# Side-chain replacements in a minibinder against a Treponema PqqD family protein

The site on this target, a PqqD family protein from Treponema, posed a mixed chemical problem. Its helices, strands and loops present nonpolar side chains among charged and polar groups, and a binder must cover the former without burying the latter unpaired. All structures and binding effects described here were computed, and none was measured.

Target sequence, possibly one domain of the protein: MKEKTKKLPANYMDIVFVRSGDSPWRLREDGLVEVDMENRGFFNAVAQKFFKRPRISHIALDKYGTKVWLALDGQSTVNDVLQKMKEAFPDESEKMLNRVVHFLNTLEIHKFVVRQ

Starting binder, 71 residues: SEEALKAELRKYSKEELEEIIDDLKSMMLKAFFAATPDENGVVNMTFDSAEKLIETIDDILEPYYEVLDEQ

The predicted pose of the binder on its target:
């Protein structure tokens, strides 16, 4: 995988990701974030026909994803988010950069976040 | 075959290939989540599952990235 993984852009750690206003979300009673993904558009119409999925998918984040999501306050860079994660999970700091980057990449692909 | 795929991919500009890659990643992520809801109809996205999914998608898209890197 290392040889196939794209290098991070030189300024990736300075990017500010912002939650999309098009993806409603809420805190569950267990303290985890749940985000709504609307399954529409060209590919979503095909997926609804062939995969029998609903128009709205409810995406629950784990405790790590929840903390990342809540840290996206419109002012925090990727580096700021990484430091918050290292403070919250100090025993897991060694691989936290890669995990945060992969998670933010997943959020961006789903259009849950956009770059400011 | 992989070689035939790469030959087709070389016909696209760098920008077009990047767009194809982004569209394929989005489609695969959405299909995966549509297939994995729990007993309450909720899809659970964990740090570990996001990492595995991205790695799997990147493995599938390896020949696309190889052509892109030739640009």
């Amino acid at each position: 995988m290392k040889e196939k993984t794209k290098k991070l852009p030189a300024n990736y750690m300075d990017i500010v990701f912002v939650r999309s206003g098009d993806s409603p979300w809420r805190l569950r009673e267990d303290g985890l974030v749940e985000v709504d993904m609307e399954n529409r558009g060209f590919f979503n119409a095909v997926a609804q026909k062939f995969f029998k999925r609903p128009r709205i998918s409810h995406i629950a984040l784990d405790k790590y994803g929840t903390k990342v999501w809540l840290a996206l306050d419109g002012q925090s860079t990727v580096n700021d988010v990484l430091q918050k994660m290292k403070e919250a999970f100090p025993d897991e700091s060694e691989k936290m950069l890669n995990r945060v980057v992969h998670f933010l990449n997943t959020l961006e692909i789903h259009k849950f976040v956009v770059r400011q | 075959s992989e070689e035939a795929l790469k030959a087709e991919l070389r016909k696209y500009s760098k920008e077009e290939l990047e767009e194809i890659i982004d569209d394929l990643k989005s489609m695969m992520l959405k299909a995966f989540f549509a297939a994995t809801p729990d007993e309450n109809g909720v899809v659970n996205m964990t740090f570990d599952s996001a990492e595995k999914l991205i790695e799997t998608i990147d493995d599938i898209l390896e020949p696309y990235y190889e052509v892109l890197d030739e640009q």

Each variant was made from the best design so far, called the template, and ranked against it. All replacements were in the binder.

## 1. F to Y at position 47

This replacement added a hydroxyl to a ring in the binder's third helix. The starting design had no reliable placement on the target, so the partners of F47 were unknown. Per the model, the replacement probably lowered affinity. The variant could not be placed either, leaving no contacts to explain the loss, and F47 stayed.

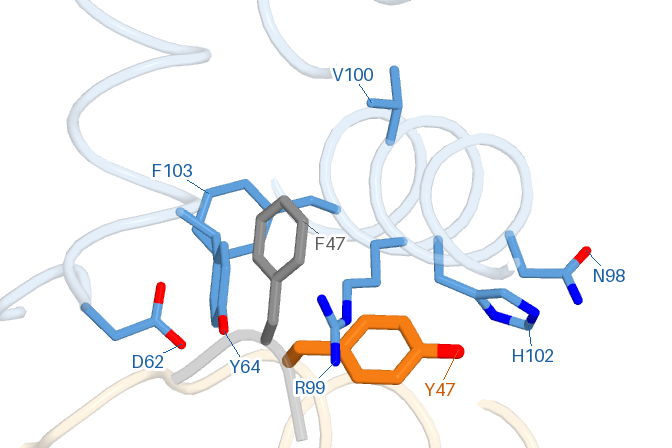
F to Y at position 47, with the old side chain in gray, the new one in orange and target residues, including Y64, R99 and F103, in blue. Here and below, any dashes link polar atoms that lie close in one sampled model; the discussion ignores those that don't recur across predictions.

## 2. V to Q at position 42

A polar amide replaced V42, a residue of the binder's strand with no assignable contacts. With this replacement, predicted affinity was preserved. The binding geometry remained uncertain, and the template was unchanged.

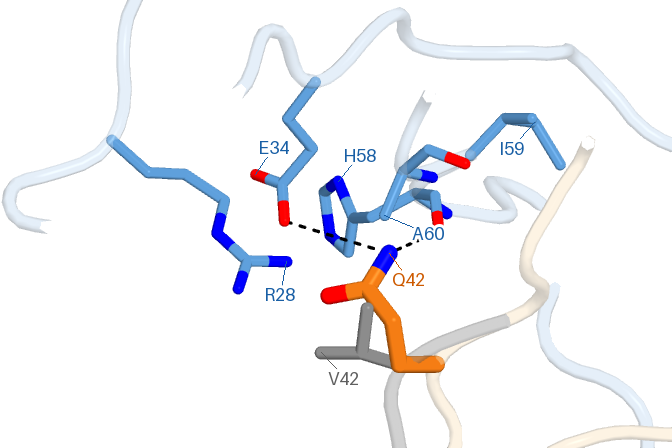
V to Q at position 42, with target R28, H58 and A60.

## 3. D to Y at position 23 and F to W at position 33

Two large aromatics entered the binder's second helix, where the partners of D23 and F33 were undefined. Modelled binding with the pair held. The added ring surface brought no dependable arrangement on the target, and neither replacement was kept.

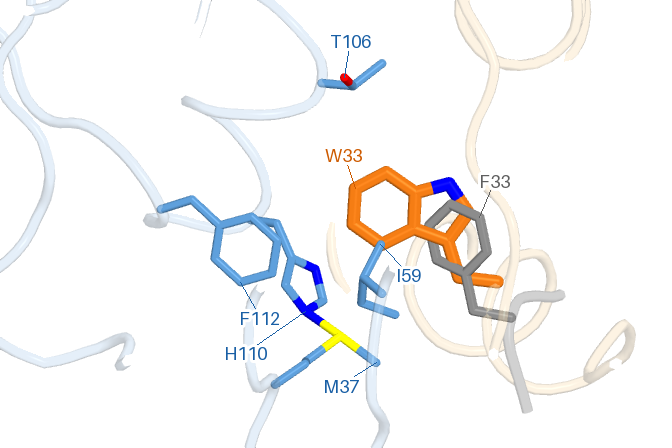
F to W at position 33, with target M37, I59, H110 and F112.

## 4. I to Y at position 54

A phenol ring replaced the branched I54 in the third helix, again without known contacts. The model suggested that affinity probably did not change. How this variant sat on the target was also unresolved, and the starting design remained the template.

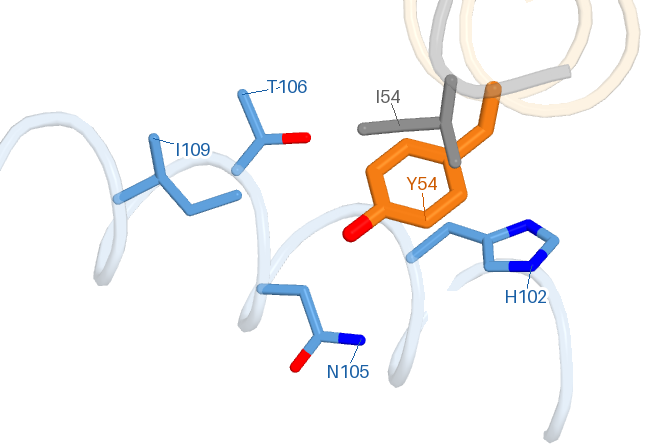
I to Y at position 54, with target H102, N105, T106 and I109.

## 5. S to L at position 26 and P to A at position 37

S26 lay in the binder's second helix and P37 in the following loop, neither with identifiable partners. Where both replacements were made, predicted affinity climbed.

The binder now took a defined position, with its L26 against target I109 and the backbone of its A37 hydrogen-bonded to target R53. Leucine offers more nonpolar surface than serine and favors a helix, while removing proline may have let the loop adjust. Neither replacement was tried alone, so the gain belonged to the pair. This variant became the template.

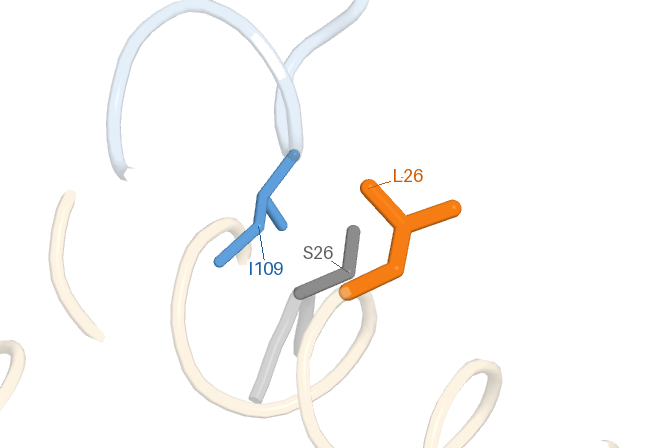
S to L at position 26, with target I109.

## 6. K to V at position 25

Valine replaced K25, which lay in the second helix against target I109. Computed binding worsened, and the variant lost its reliable placement. Lysine can lend its methylene groups to a nonpolar neighbor while keeping its charge in water, a combination that may have mattered here. K25 was retained.

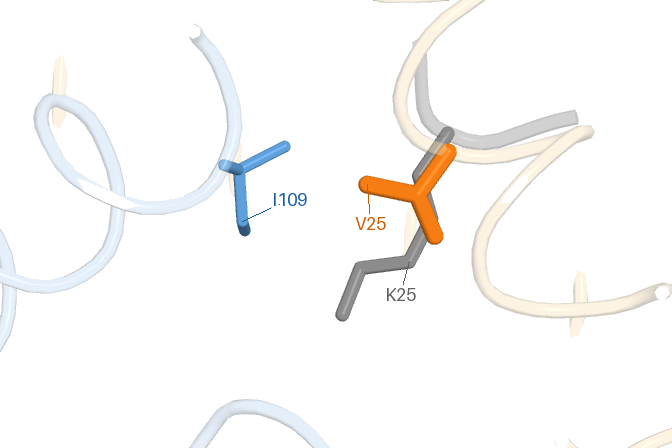
K to V at position 25, with target I109.

## 7. A to L at position 35

Leucine replaced A35, which only grazed target R53 from the end of the second helix. Per the model, this probably left affinity unaltered. Binder L35 reached target F51 and binder M27 met target F43, while binder V42 left target H58. The extra nonpolar contact brought no evident net benefit and was not carried forward.

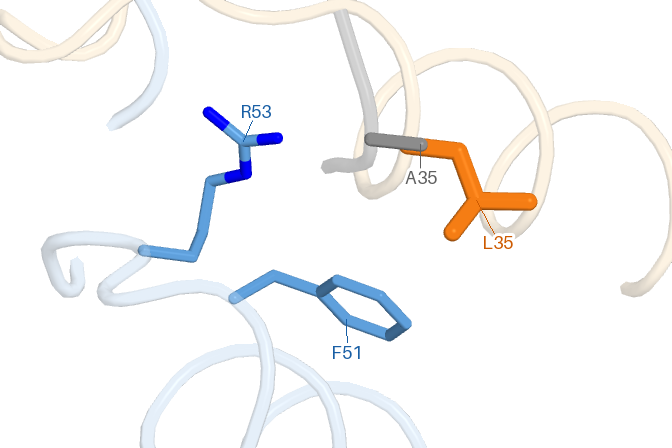
A to L at position 35, with target F51 and R53.

## 8. E to N at position 51

In the third helix, E51 hydrogen-bonded to target N98 and rested against target H102. Where asparagine replaced it, expected affinity slipped. No trustworthy complex emerged, so it was only an inference that the shorter, neutral side chain reached these partners poorly or supported the helix less well. The template kept E51.

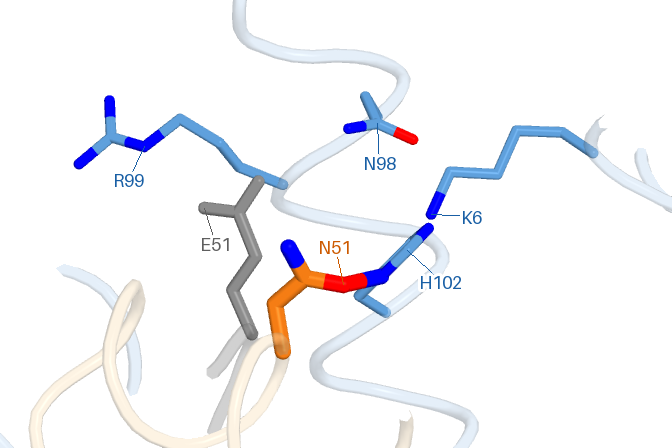
E to N at position 51, with target N98, R99 and H102.

## 9. L to H at position 29 and F to L at position 47

L29, in the binder's second helix, touched target I109 and H110. Binder F47 occupied a pocket lined by target Y64, G65, V68, M85, R99, V100 and F103, and its backbone hydrogen-bonded to target D62. Predicted binding with both replacements held.

H29 kept the partners of the leucine. L47 retained the backbone bond and touched target Y64, R99 and F103, but no longer reached the rest of the pocket, and binder V42 lost target H58. This variant could not separate the two effects and was not adopted.

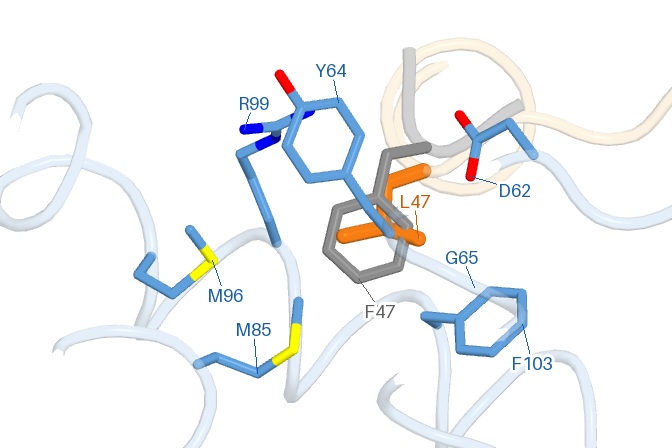
F to L at position 47, with target D62, Y64, R99 and F103.

## 10. L to N at position 29

A small amide replaced the leucine that lay against target I109 and H110. According to the model, affinity probably stayed the same. N29 kept both contacts and added a hydrogen bond to H110, and binder A50 met target T106. However, binder F33 lost target M37 and I59, and binder V42 lost target H58. The gains and losses may have cancelled, and the template stood.

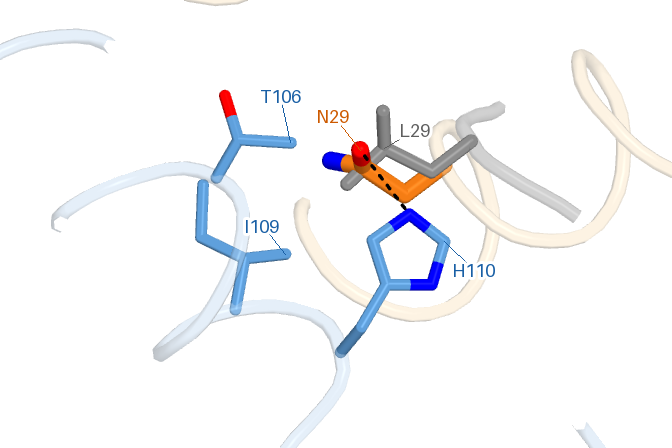
L to N at position 29, with target T106, I109 and H110.

## 11. V to M at position 43

V43, in the binder's strand, formed backbone hydrogen bonds with the backbone of target H58 and A60 and leaned on target I59. With methionine there, computed affinity was preserved. The strand pairing survived, as main-chain bonds often do, and M43 also reached target S57. Possibly offsetting this, binder F33 lost target M37 and I59, and binder A34 lost its backbone bond to target R53. V43 stayed.

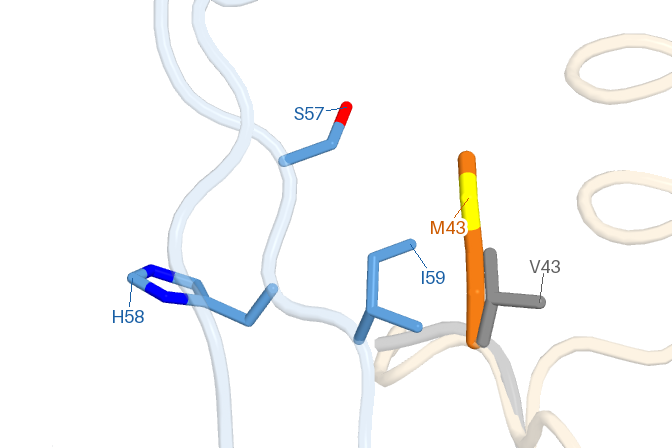
V to M at position 43, with target S57, H58 and I59.

## 12. F to L at position 47

This time the ring in the pocket around target Y64, V100 and F103 was replaced on its own. Modelled binding worsened, and the binder could no longer be placed with confidence. Leucine probably underfilled the pocket, as its reduced contacts in variant 9 suggested. H29 may have compensated in that variant, although its contacts did not show how. F47 was retained.

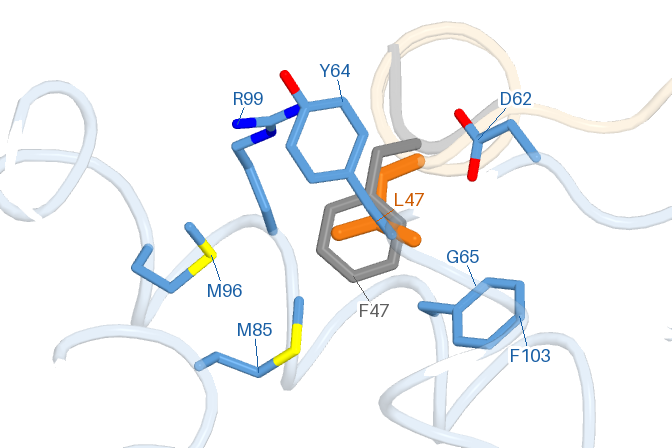
F to L at position 47, with target Y64, G65, M85 and F103.

## 13. M to L at position 45

M45, in the binder's strand, paired its backbone with target A60 and D62 and set its side chain among target I59, L61, F103 and T106. Per the model, leucine here probably boosted affinity by a large margin.

L45 kept the same partners. Elsewhere, binder L26 gained target H110, binder V42 lost target H58, and binder E51 lost its hydrogen bond to target N98. These shifts did not explain so large a gain. Leucine has fewer rotatable bonds than methionine and may have fitted the hydrophobic hollow at a lower cost in flexibility. This variant became the template.

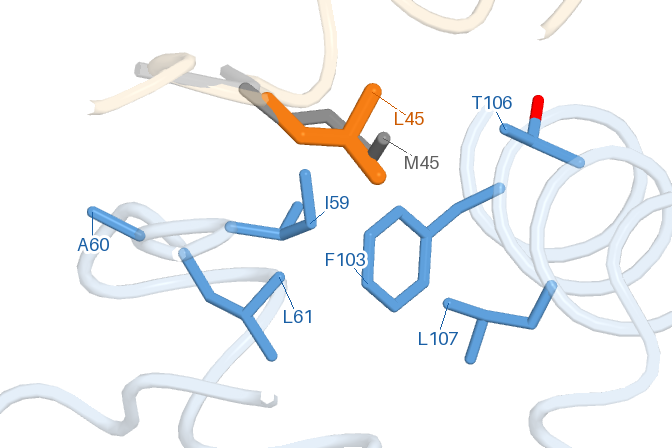
M to L at position 45, with target I59, L61, F103 and T106.

## 14. K to L at position 25

In the new template, binder K25 still lay against target I109. Where leucine replaced it, predicted affinity fell sharply.

L25 kept that contact, and binder D58 gained packing and a hydrogen bond with target T5. However, binder L26 and K30 parted from target H110, and binder A34 lost its backbone bond to target R53. Together with the valine result, this suggested that a purely nonpolar residue here disturbed the seating of the second helix. K25 stayed.

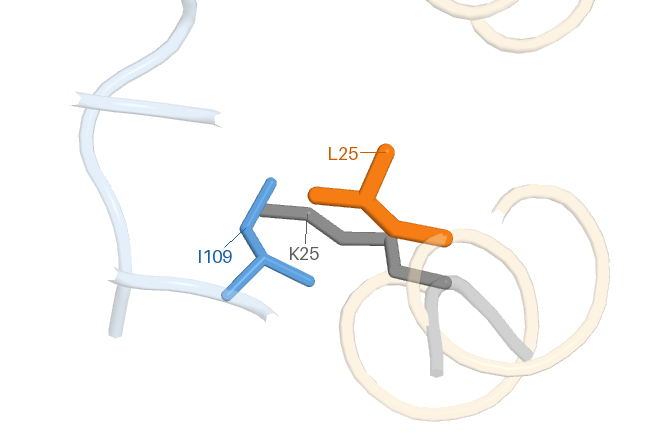
K to L at position 25, with target I109.

## 15. F to L at position 33

Leucine replaced F33, whose ring spanned target M37, I59 and H110 from the second helix. Computed binding worsened greatly. L33 touched only H110, and new contacts elsewhere did not compensate: binder K30 met target M37 and hydrogen-bonded to the backbone of target E38, and binder E51 regained its bond to target N98. The ring's reach was probably needed to bridge the target's strands and helix. F33 was kept.

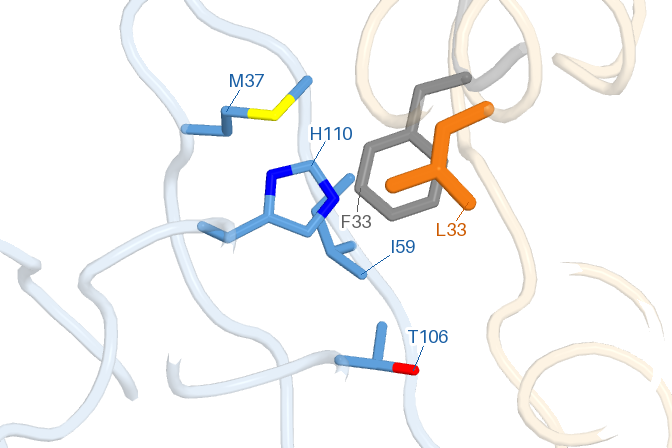
F to L at position 33, with target M37, I59 and H110.

## 16. L to R at position 29

A long, positively charged side chain replaced the leucine beside target I109 and H110. The model indicated that this probably lowered affinity severely, and it gave no reliable bound structure. Since asparagine had been tolerated, length or charge was a likelier cause than polarity alone. The template was unchanged.

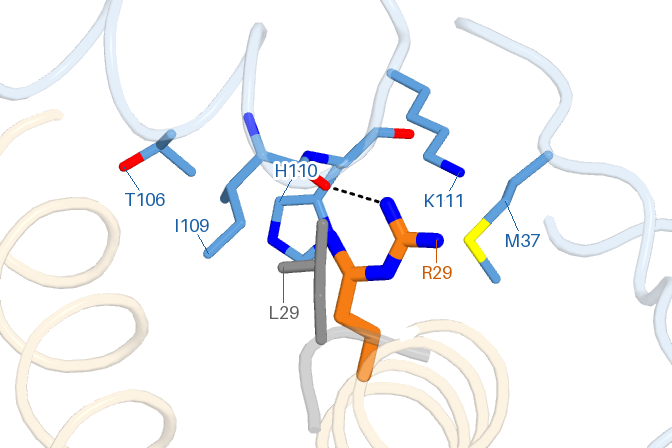
L to R at position 29, with target I109, H110 and K111.

## 17. A to W at position 50

A50, in the third helix, rested its methyl group on target F103. Where tryptophan took its place, expected affinity dropped steeply. The variant had no well-defined position on the target, plausibly because the indole could not fit where the two helices approached closely. A50 was retained.

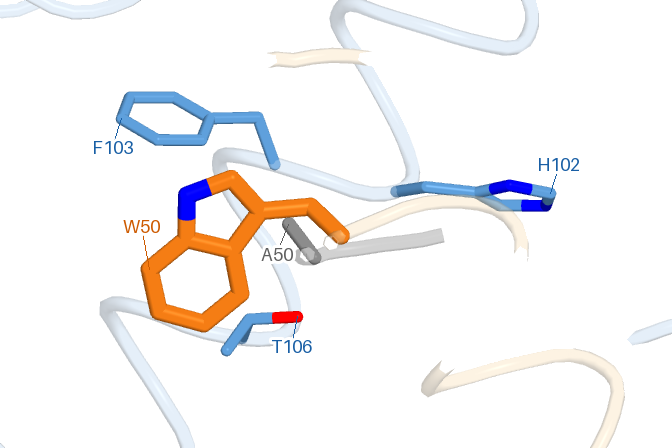
A to W at position 50, with target H102, F103 and T106.

## 18. A to F at position 34 and V to K at position 42

A34, in the second helix, hydrogen-bonded through its backbone to target R53, while V42 on the binder's strand only brushed target H58 and A60. Predicted binding with both replacements held. F34 lay against target A47 and F51 instead of bonding to R53, and binder K42 brought its positive charge near target R28. Added packing may have balanced the lost bond and the repulsion, but the effects were not separated. Neither replacement was kept.

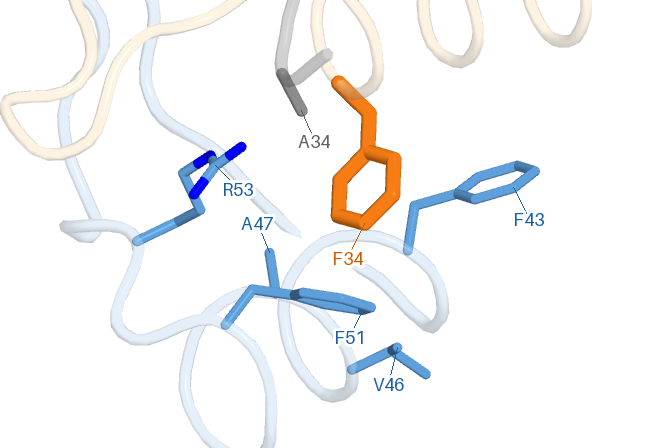
A to F at position 34, with target A47, F51 and R53.

## 19. L to V at position 29

A shorter, branched hydrocarbon replaced the leucine touching target I109 and H110. Per the model, this probably raised affinity greatly. V29 kept both partners, and binder F33, one helical turn away, gained target F112. A compact nonpolar side chain may have let that ring settle more fully, whereas the polar asparagine had cost it contacts and the long arginine had been poorly accommodated. The replacement was carried forward.

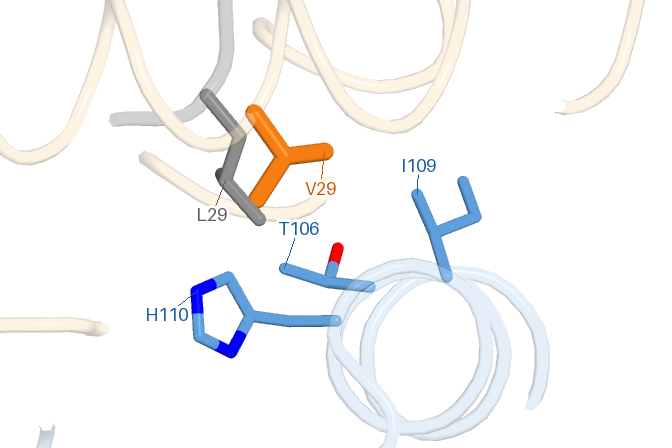
L to V at position 29, with target T106, I109 and H110.

## The resulting design

Variant 19 ranked highest overall, with a confidently modelled interface and far better predicted binding than the start. It carried S to L at position 26, L to V at position 29, P to A at position 37 and M to L at position 45.

Final binder: SEEALKAELRKYSKEELEEIIDDLKLMMVKAFFAATADENGVVNLTFDSAEKLIETIDDILEPYYEVLDEQ

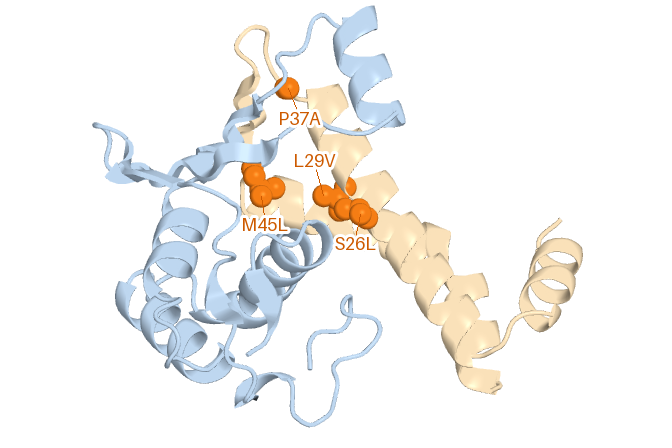
The whole final complex, with the target in pale blue, the binder in pale orange and the side chains that differ from the start as orange spheres.

## What the target asked of a binder

The predictions favored a binder strand paired with the target's backbone, through binder G41, V43 and L45 and target H58, A60 and D62, with helices supplying further packing. Leucine was much preferred to methionine at position 45, among target I59, L61, F103 and T106.

On the third helix, they favored phenylalanine at position 47 to fill the pocket and a small residue at 50 against target F103. Glutamate was preferred to asparagine at 51. Binder I54 added packing, and binder D48 and D69 formed salt bridges with target R99 and K7, respectively, although the value of those bridges was untested.

On the second helix, they favored lysine at position 25, compact nonpolar valine at 29 and an aromatic ring at 33, together covering target I109, H110, F112, M37 and I59. Leucine at 26 and the loop alanine at 37 were supported only as a pair.

The predictions argued against valine or leucine at binder position 25, arginine at 29, leucine at 33, tryptophan at 50, and tyrosine or a lone leucine replacement at 47. Larger side chains tried at 34, 35, 42, 43 and 54, alone or in pairs, brought no predicted advantage, suggesting that fit at the central contacts mattered more than added surface.